# Designing a minibinder against a SnoaL-like protein

The target is a SnoaL-like domain-containing protein from Pseudomonadota: MPANGDVAELLQLSEESNAALLRGDADRYFALAPLADDFTLMSPFGGKPSRAKQVAEARQSLRQFFKDGTLSVELVQAYSAKDLVVLALIEWVRCAVGGLPAQDWQLRVTLVYRREHFAWRLAHRHADALGPGITLEHAAAIARGEYA

The starting binder has 89 residues: GRKYLAKLVIRAWGLLPGFDSDVVKEAIKEAGKVAEDDGLTDKEAEKKLTKAIKKVFLKNVDERDHTKKQLKSIAKAIARHIVQVIAEN

The site on the target includes a helical stretch from Gln54 to Phe65, strand residue Leu41, and loops carrying Ser43, Phe45, Lys48, Ser50, Phe66, Lys67, Gly98 and Gly99. The binder meets it mainly through helices 1 and 4. All structures and effects described here are computed, not measured. Each step modifies the best design so far and is compared with it.

## Step 1: Leu15Tyr + Phe19Met

In silico, affinity falls steeply. In helix 1, Leu15 packs against the target's Leu41, Gln54, Val55 and Ala58; tyrosine keeps only Ala58 of these, suggesting a poor fit for the ring. Loop residue 19 also loses its backbone hydrogen bond to target Gln54.

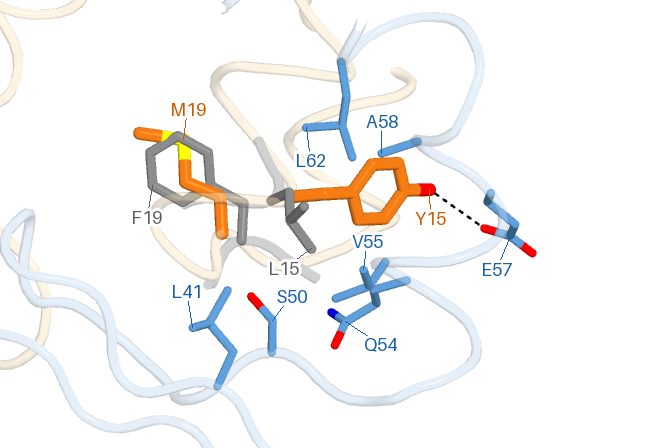
Leu15Tyr + Phe19Met near target Leu41, Gln54 and Ala58, with old side chains gray, new ones orange and target residues blue. The close-ups each come from a single predicted structure, whose polar contacts are dashed; the description keeps to bonds found in a majority of the models.

## Step 2: Arg11Lys + Leu15Phe + Leu16Val

This variant is expected to bind much more weakly. All three helix 1 positions loosen: Lys11 only grazes target Ala58, Phe15 gives up leucine's packing, and Val16 loses hold of target Ser43, Phe45 and Phe65. Valine may be too short here.

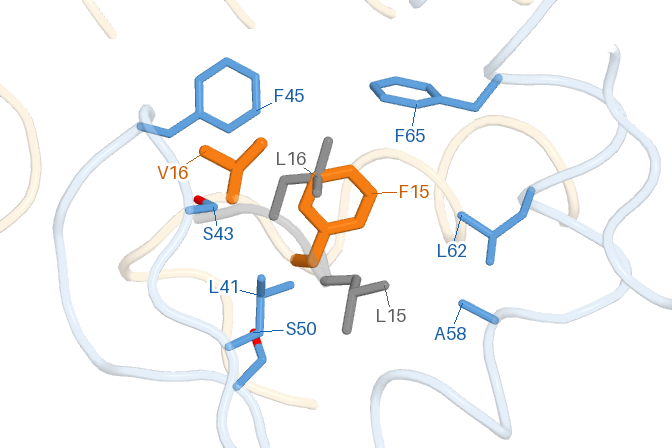
Leu15Phe + Leu16Val near target Leu41, Phe45, Ala58 and Phe65.

## Step 3: Lys7Asn + Leu15Ile + Leu16Phe

The variant shows better predicted binding and is carried forward. Phe16 adds the target's Leu41, Leu62 and Phe66 to its partners, plausibly burying more hydrophobic surface. Ile15 keeps most of leucine's contacts, while position 7 remains peripheral. Binder Asp65 also gains a salt bridge to target Lys48.

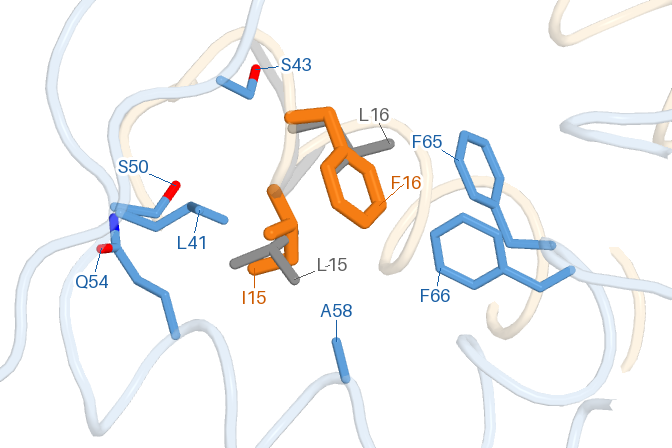
Leu16Phe + Leu15Ile near target Leu41, Ala58, Phe65 and Phe66.

## Step 4: Leu8Phe + Phe16His + Gln70Lys

With these substitutions, the modelled binder may well hold the target less avidly. His16 loses target Leu41 and Leu62, and its polar ring probably suits this greasy patch poorly. The Asp65 salt bridge also goes. Phe8 keeps leucine's contacts, and Lys70 in helix 4 gains a hydrogen bond to the target's Phe45 backbone.

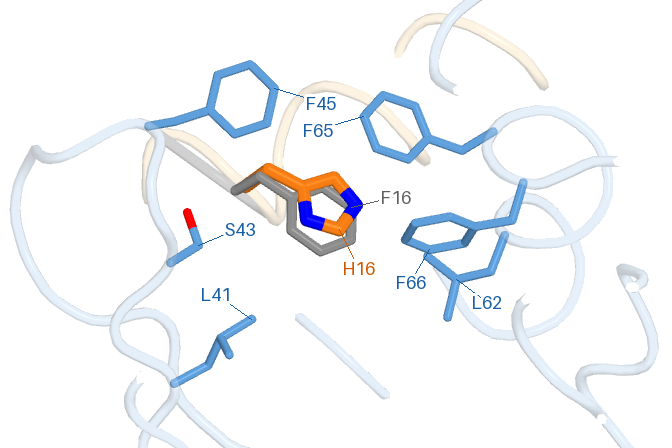
Phe16His near target Leu41, Phe45, Leu62 and Phe65.

## Step 5: Phe19Leu + Asp20Glu + Val85Ile

Computed affinity declines. Loop residues 19 and 20 keep their bonds to target Gln54 and Lys48, and Ile85 stays marginal. Binder Leu8 and His81 lose contacts with target Gln64, but the substituted positions offer no clear explanation.

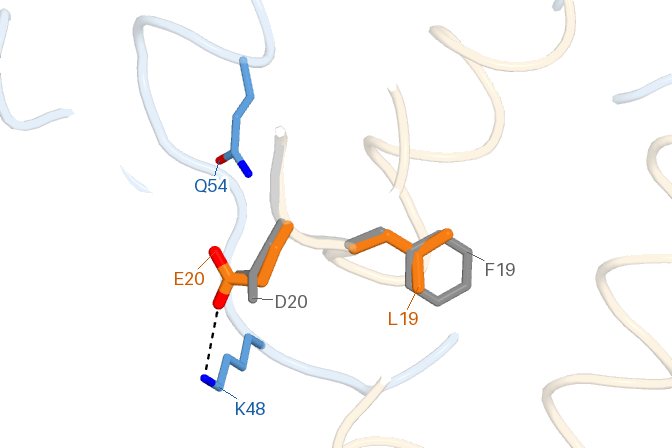
Asp20Glu + Phe19Leu near target Lys48 and Gln54.

## Step 6: Arg11Tyr + Gly18Leu

Far weaker binding is expected. Neither position makes much contact before or after, yet binder Ile15 loses target Val55 and Phe19 loses its hydrogen bond to target Gln54. Gly18, just past helix 1, may permit a turn that larger residues disturb.

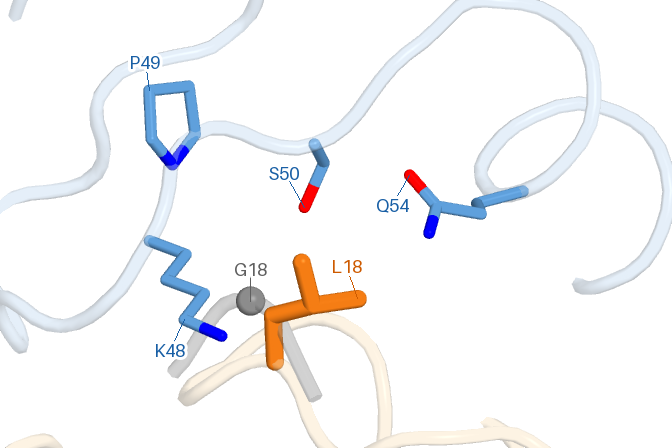
Gly18Leu near target Lys48, Ser50 and Gln54.

## Step 7: Gln70His + His81Gln

The variant shows poorer predicted binding. In helix 4, Gln81 retains the hydrogen bond to the target's Gln64 backbone but no longer packs against target Phe65. His70 merely brushes target Phe45, and the binder's Asp65 salt bridge disappears. Which loss matters is unclear.

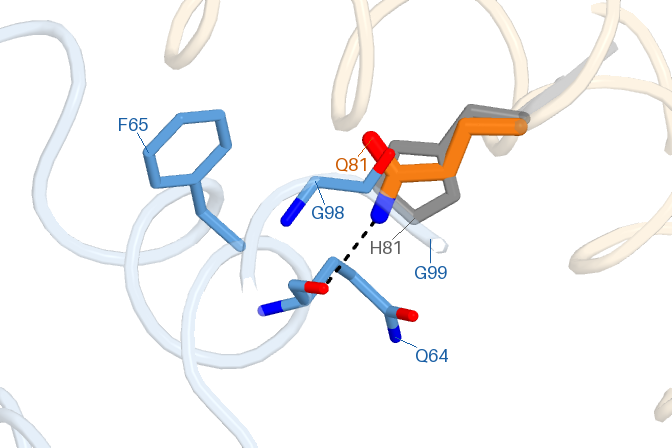
His81Gln near target Gln64, Phe65, Gly98 and Gly99.

## Step 8: Ile15Trp + Phe16Tyr + Gly18His

Here the modelled binder may well bind far less avidly. Trp15 reaches the target's Leu21, Leu41, Leu62 and Phe66 but loses its backbone hydrogen bond to Ser50. Residue 16 likewise loses its bond to target Ser43. Although His18 adds contacts around target Lys48, the combined bulk probably displaces the backbone.

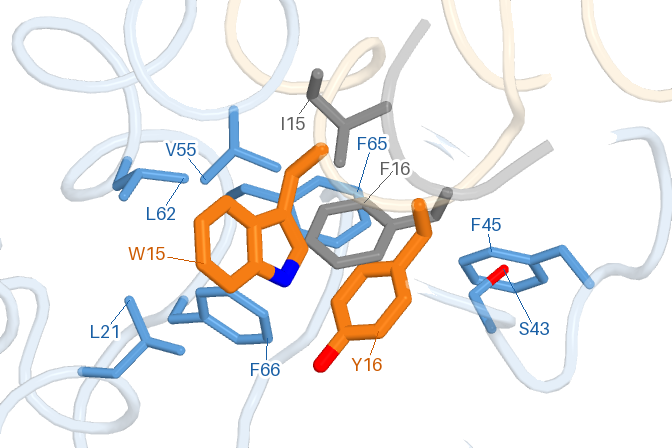
Phe16Tyr + Ile15Trp near target Leu21, Ser43, Leu62 and Phe66.

## Step 9: Phe16Leu + Pro17Phe

In silico, affinity improves, and this becomes the best design so far. Leu16 gives up target Leu41 and Leu62 but still meets Phe45, Phe65 and Phe66. Phe17 replaces proline against target Phe45, perhaps offering better aromatic packing. Binder Gly18 gains a backbone hydrogen bond with target Lys48, while Asp20 trades its salt bridge to that lysine for packing.

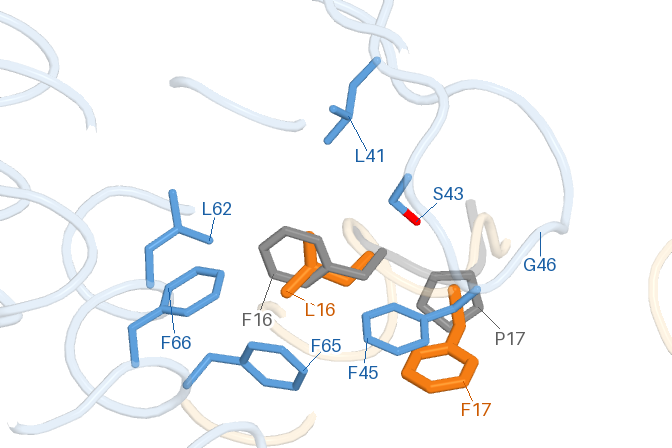
Phe16Leu + Pro17Phe near target Phe45, Phe65 and Phe66.

## Step 10: Asn7Gln + Leu16Val + Phe17Tyr

This variant is expected to bind more weakly. Gln7 remains peripheral and Tyr17 still rests on target Phe45. Val16, however, no longer reaches target Phe66, again suggesting that this position needs a longer side chain.

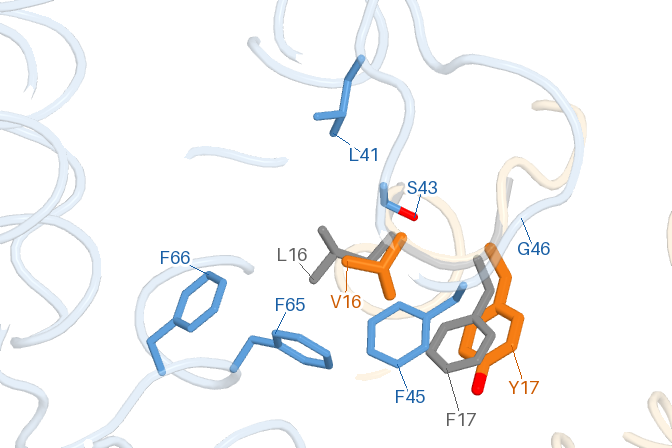
Leu16Val + Phe17Tyr near target Phe45, Phe65 and Phe66.

## Step 11: His81Tyr + Gln84Tyr

The variant shows much poorer predicted binding. Binder His81 and Gln84 both hydrogen-bond to the target's Gly99 backbone, and neither tyrosine does. A glycine-rich loop offers exposed backbone, which these long rings may be badly placed to engage.

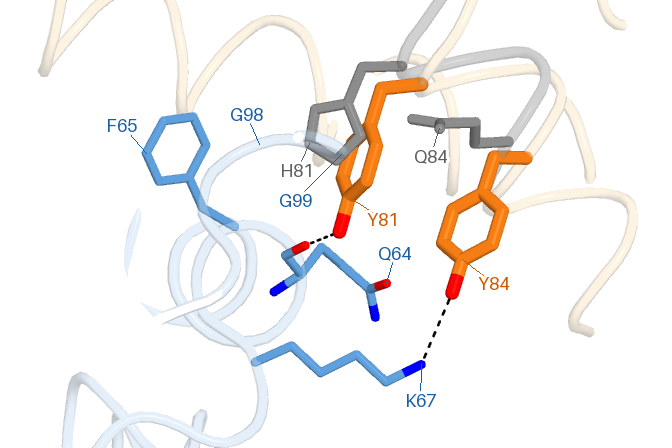
His81Tyr + Gln84Tyr near target Gln64, Lys67 and Gly99.

## Step 12: Ile15Leu + Leu16Met + His66Phe

With this trio, the modelled binder may well bind more avidly, and all three are kept. Leu15 adds the target's Leu41 and Leu62, plausibly filling the pocket better. Met16 preserves leucine's contacts, and binder Phe66, in a loop, lies against target Gly47 as histidine did. Binder Ser21 gains a hydrogen bond to target Glu57. No single substitution can claim the gain.

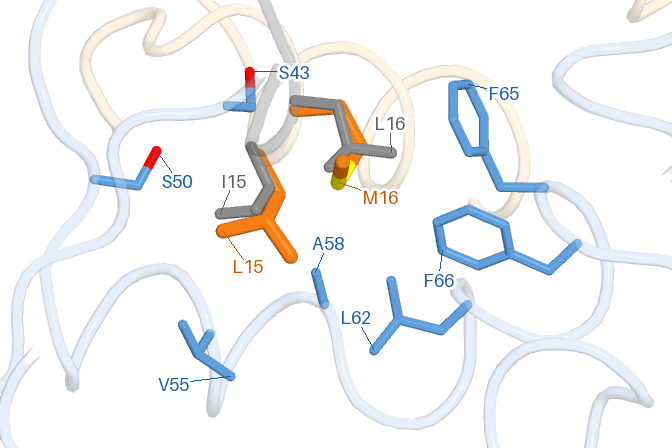
Ile15Leu + Leu16Met near target Val55, Leu62, Phe65 and Phe66.

## Step 13: Gly14Glu + Asp62Val

Computed affinity drops. Replacing a barely engaged glycine in helix 1 puts a negative charge near target Glu57, and binder Ser21 loses its bond to that residue. Repulsion is a likely cause, though Val62 also gives up a faint loop contact with target Lys48.

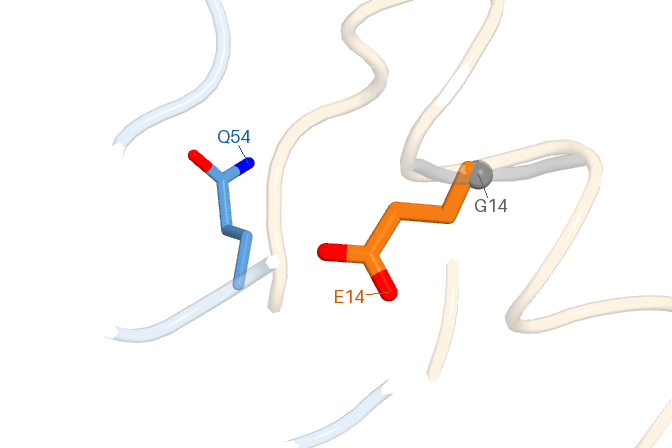
Gly14Glu near target Gln54.

## Step 14: Trp13Phe + Phe17Tyr + His81Asn

Binding is expected to stay about the same, so the best design so far stands. Phe13 still packs against target Phe65 and Gly98, and Tyr17 against target Phe45. Asn81 loses both of histidine's hydrogen bonds, so these may be dispensable, unless the other substitutions compensate.

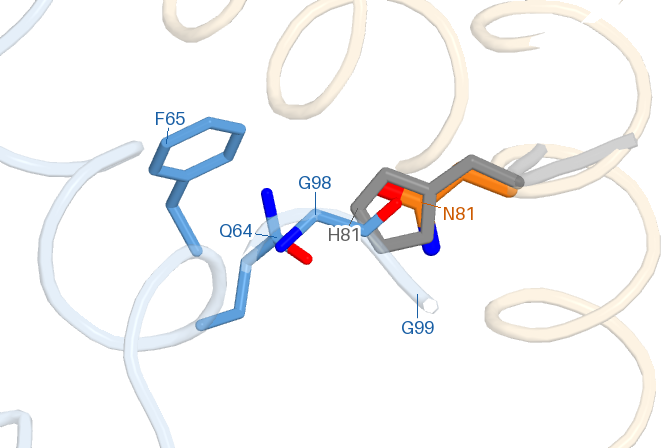
His81Asn near target Gln64, Gly98 and Gly99.

## Step 15: Leu8Gln + Trp13Tyr + Gly18Glu

The variant shows far poorer predicted binding. Gln8 loses packing against target Gln64, while Tyr13 and Glu18 gain hydrogen bonds to the target's Gly98 and Ser43 backbones. Elsewhere, the binder's Asp65 salt bridge and His81 bond to target Gly99 disappear. As before, replacing Gly18 may strain the turn.

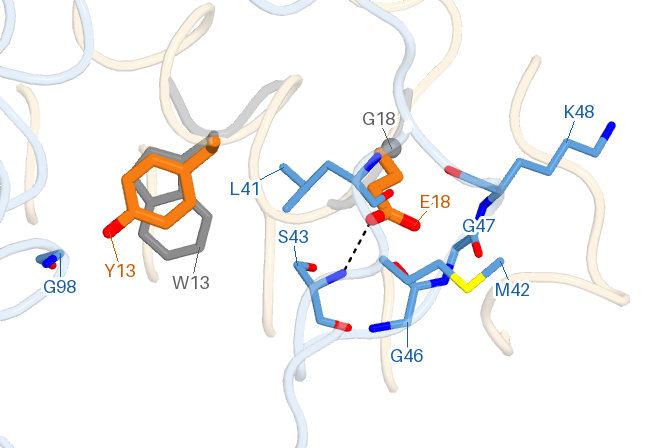
Gly18Glu + Trp13Tyr near target Ser43, Lys48 and Gly98.

## Step 16: Ala12Leu + Leu15Lys + Phe17Arg

In the model, this binder may well bind far less avidly. It cannot be placed reliably, so its contacts are unknown. Lys15 and Arg17 put charges where hydrophobic packing had been, and Leu12 may crowd the target's Ser61 and Phe65, against which alanine sat.

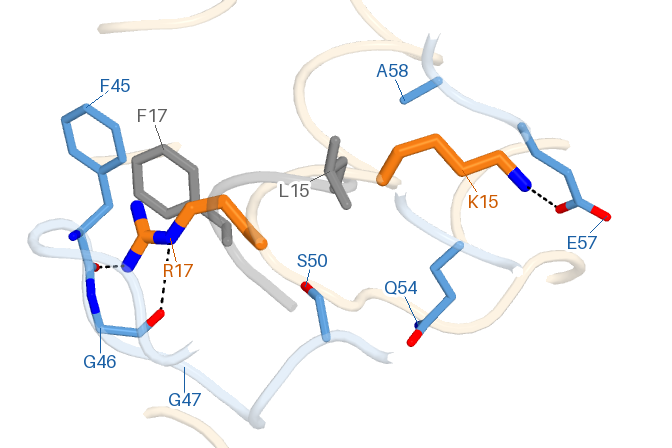
Leu15Lys + Phe17Arg near target Phe45, Gln54 and Ala58.

## What the target wants

The best design overall comes from step 12: GRKYLANLVIRAWGLMFGFDSDVVKEAIKEAGKVAEDDGLTDKEAEKKLTKAIKKVFLKNVDERDFTKKQLKSIAKAIARHIVQVIAEN

It differs from the start by Lys7Asn + Leu16Met + Pro17Phe + His66Phe, and is predicted to bind far better, with a confidently modelled interface.

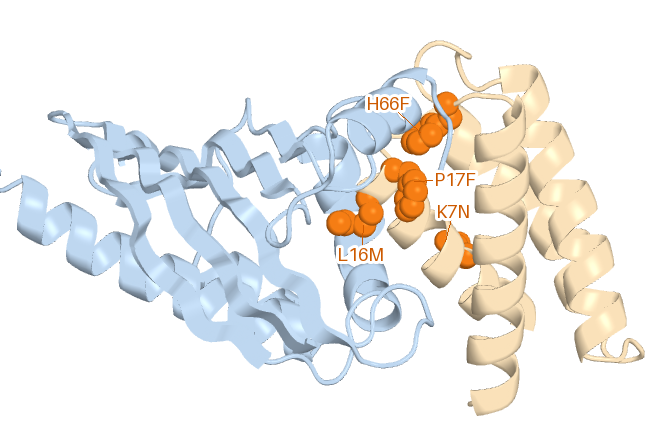
The final complex, with the target pale blue, the binder pale orange and side chains that differ from the start as orange spheres.

Because substitutions came in groups, preferences at single positions are inferences. The predictions favor a hydrophobic face on helix 1. Position 15 suits leucine or isoleucine against target Val55 and Ala58. Position 16 suits methionine, leucine or phenylalanine against target Phe45, Phe65 and Phe66. Aromatic residues fit at 13 and 17, alongside Leu8 and a small Ala12.

Around this core, the favored design keeps backbone hydrogen bonds to target Ser43, Ser50 and Gln54. Binder His81 and Gln84 engage target Gly99, while binder Asp65 and Glu88 pair with target Lys48 and Lys67.

The predictions argue against rings or charge at binder position 15, valine or polar rings at 16, replacing Gly18, paired tyrosines at 81 and 84, and negative charge near target Glu57.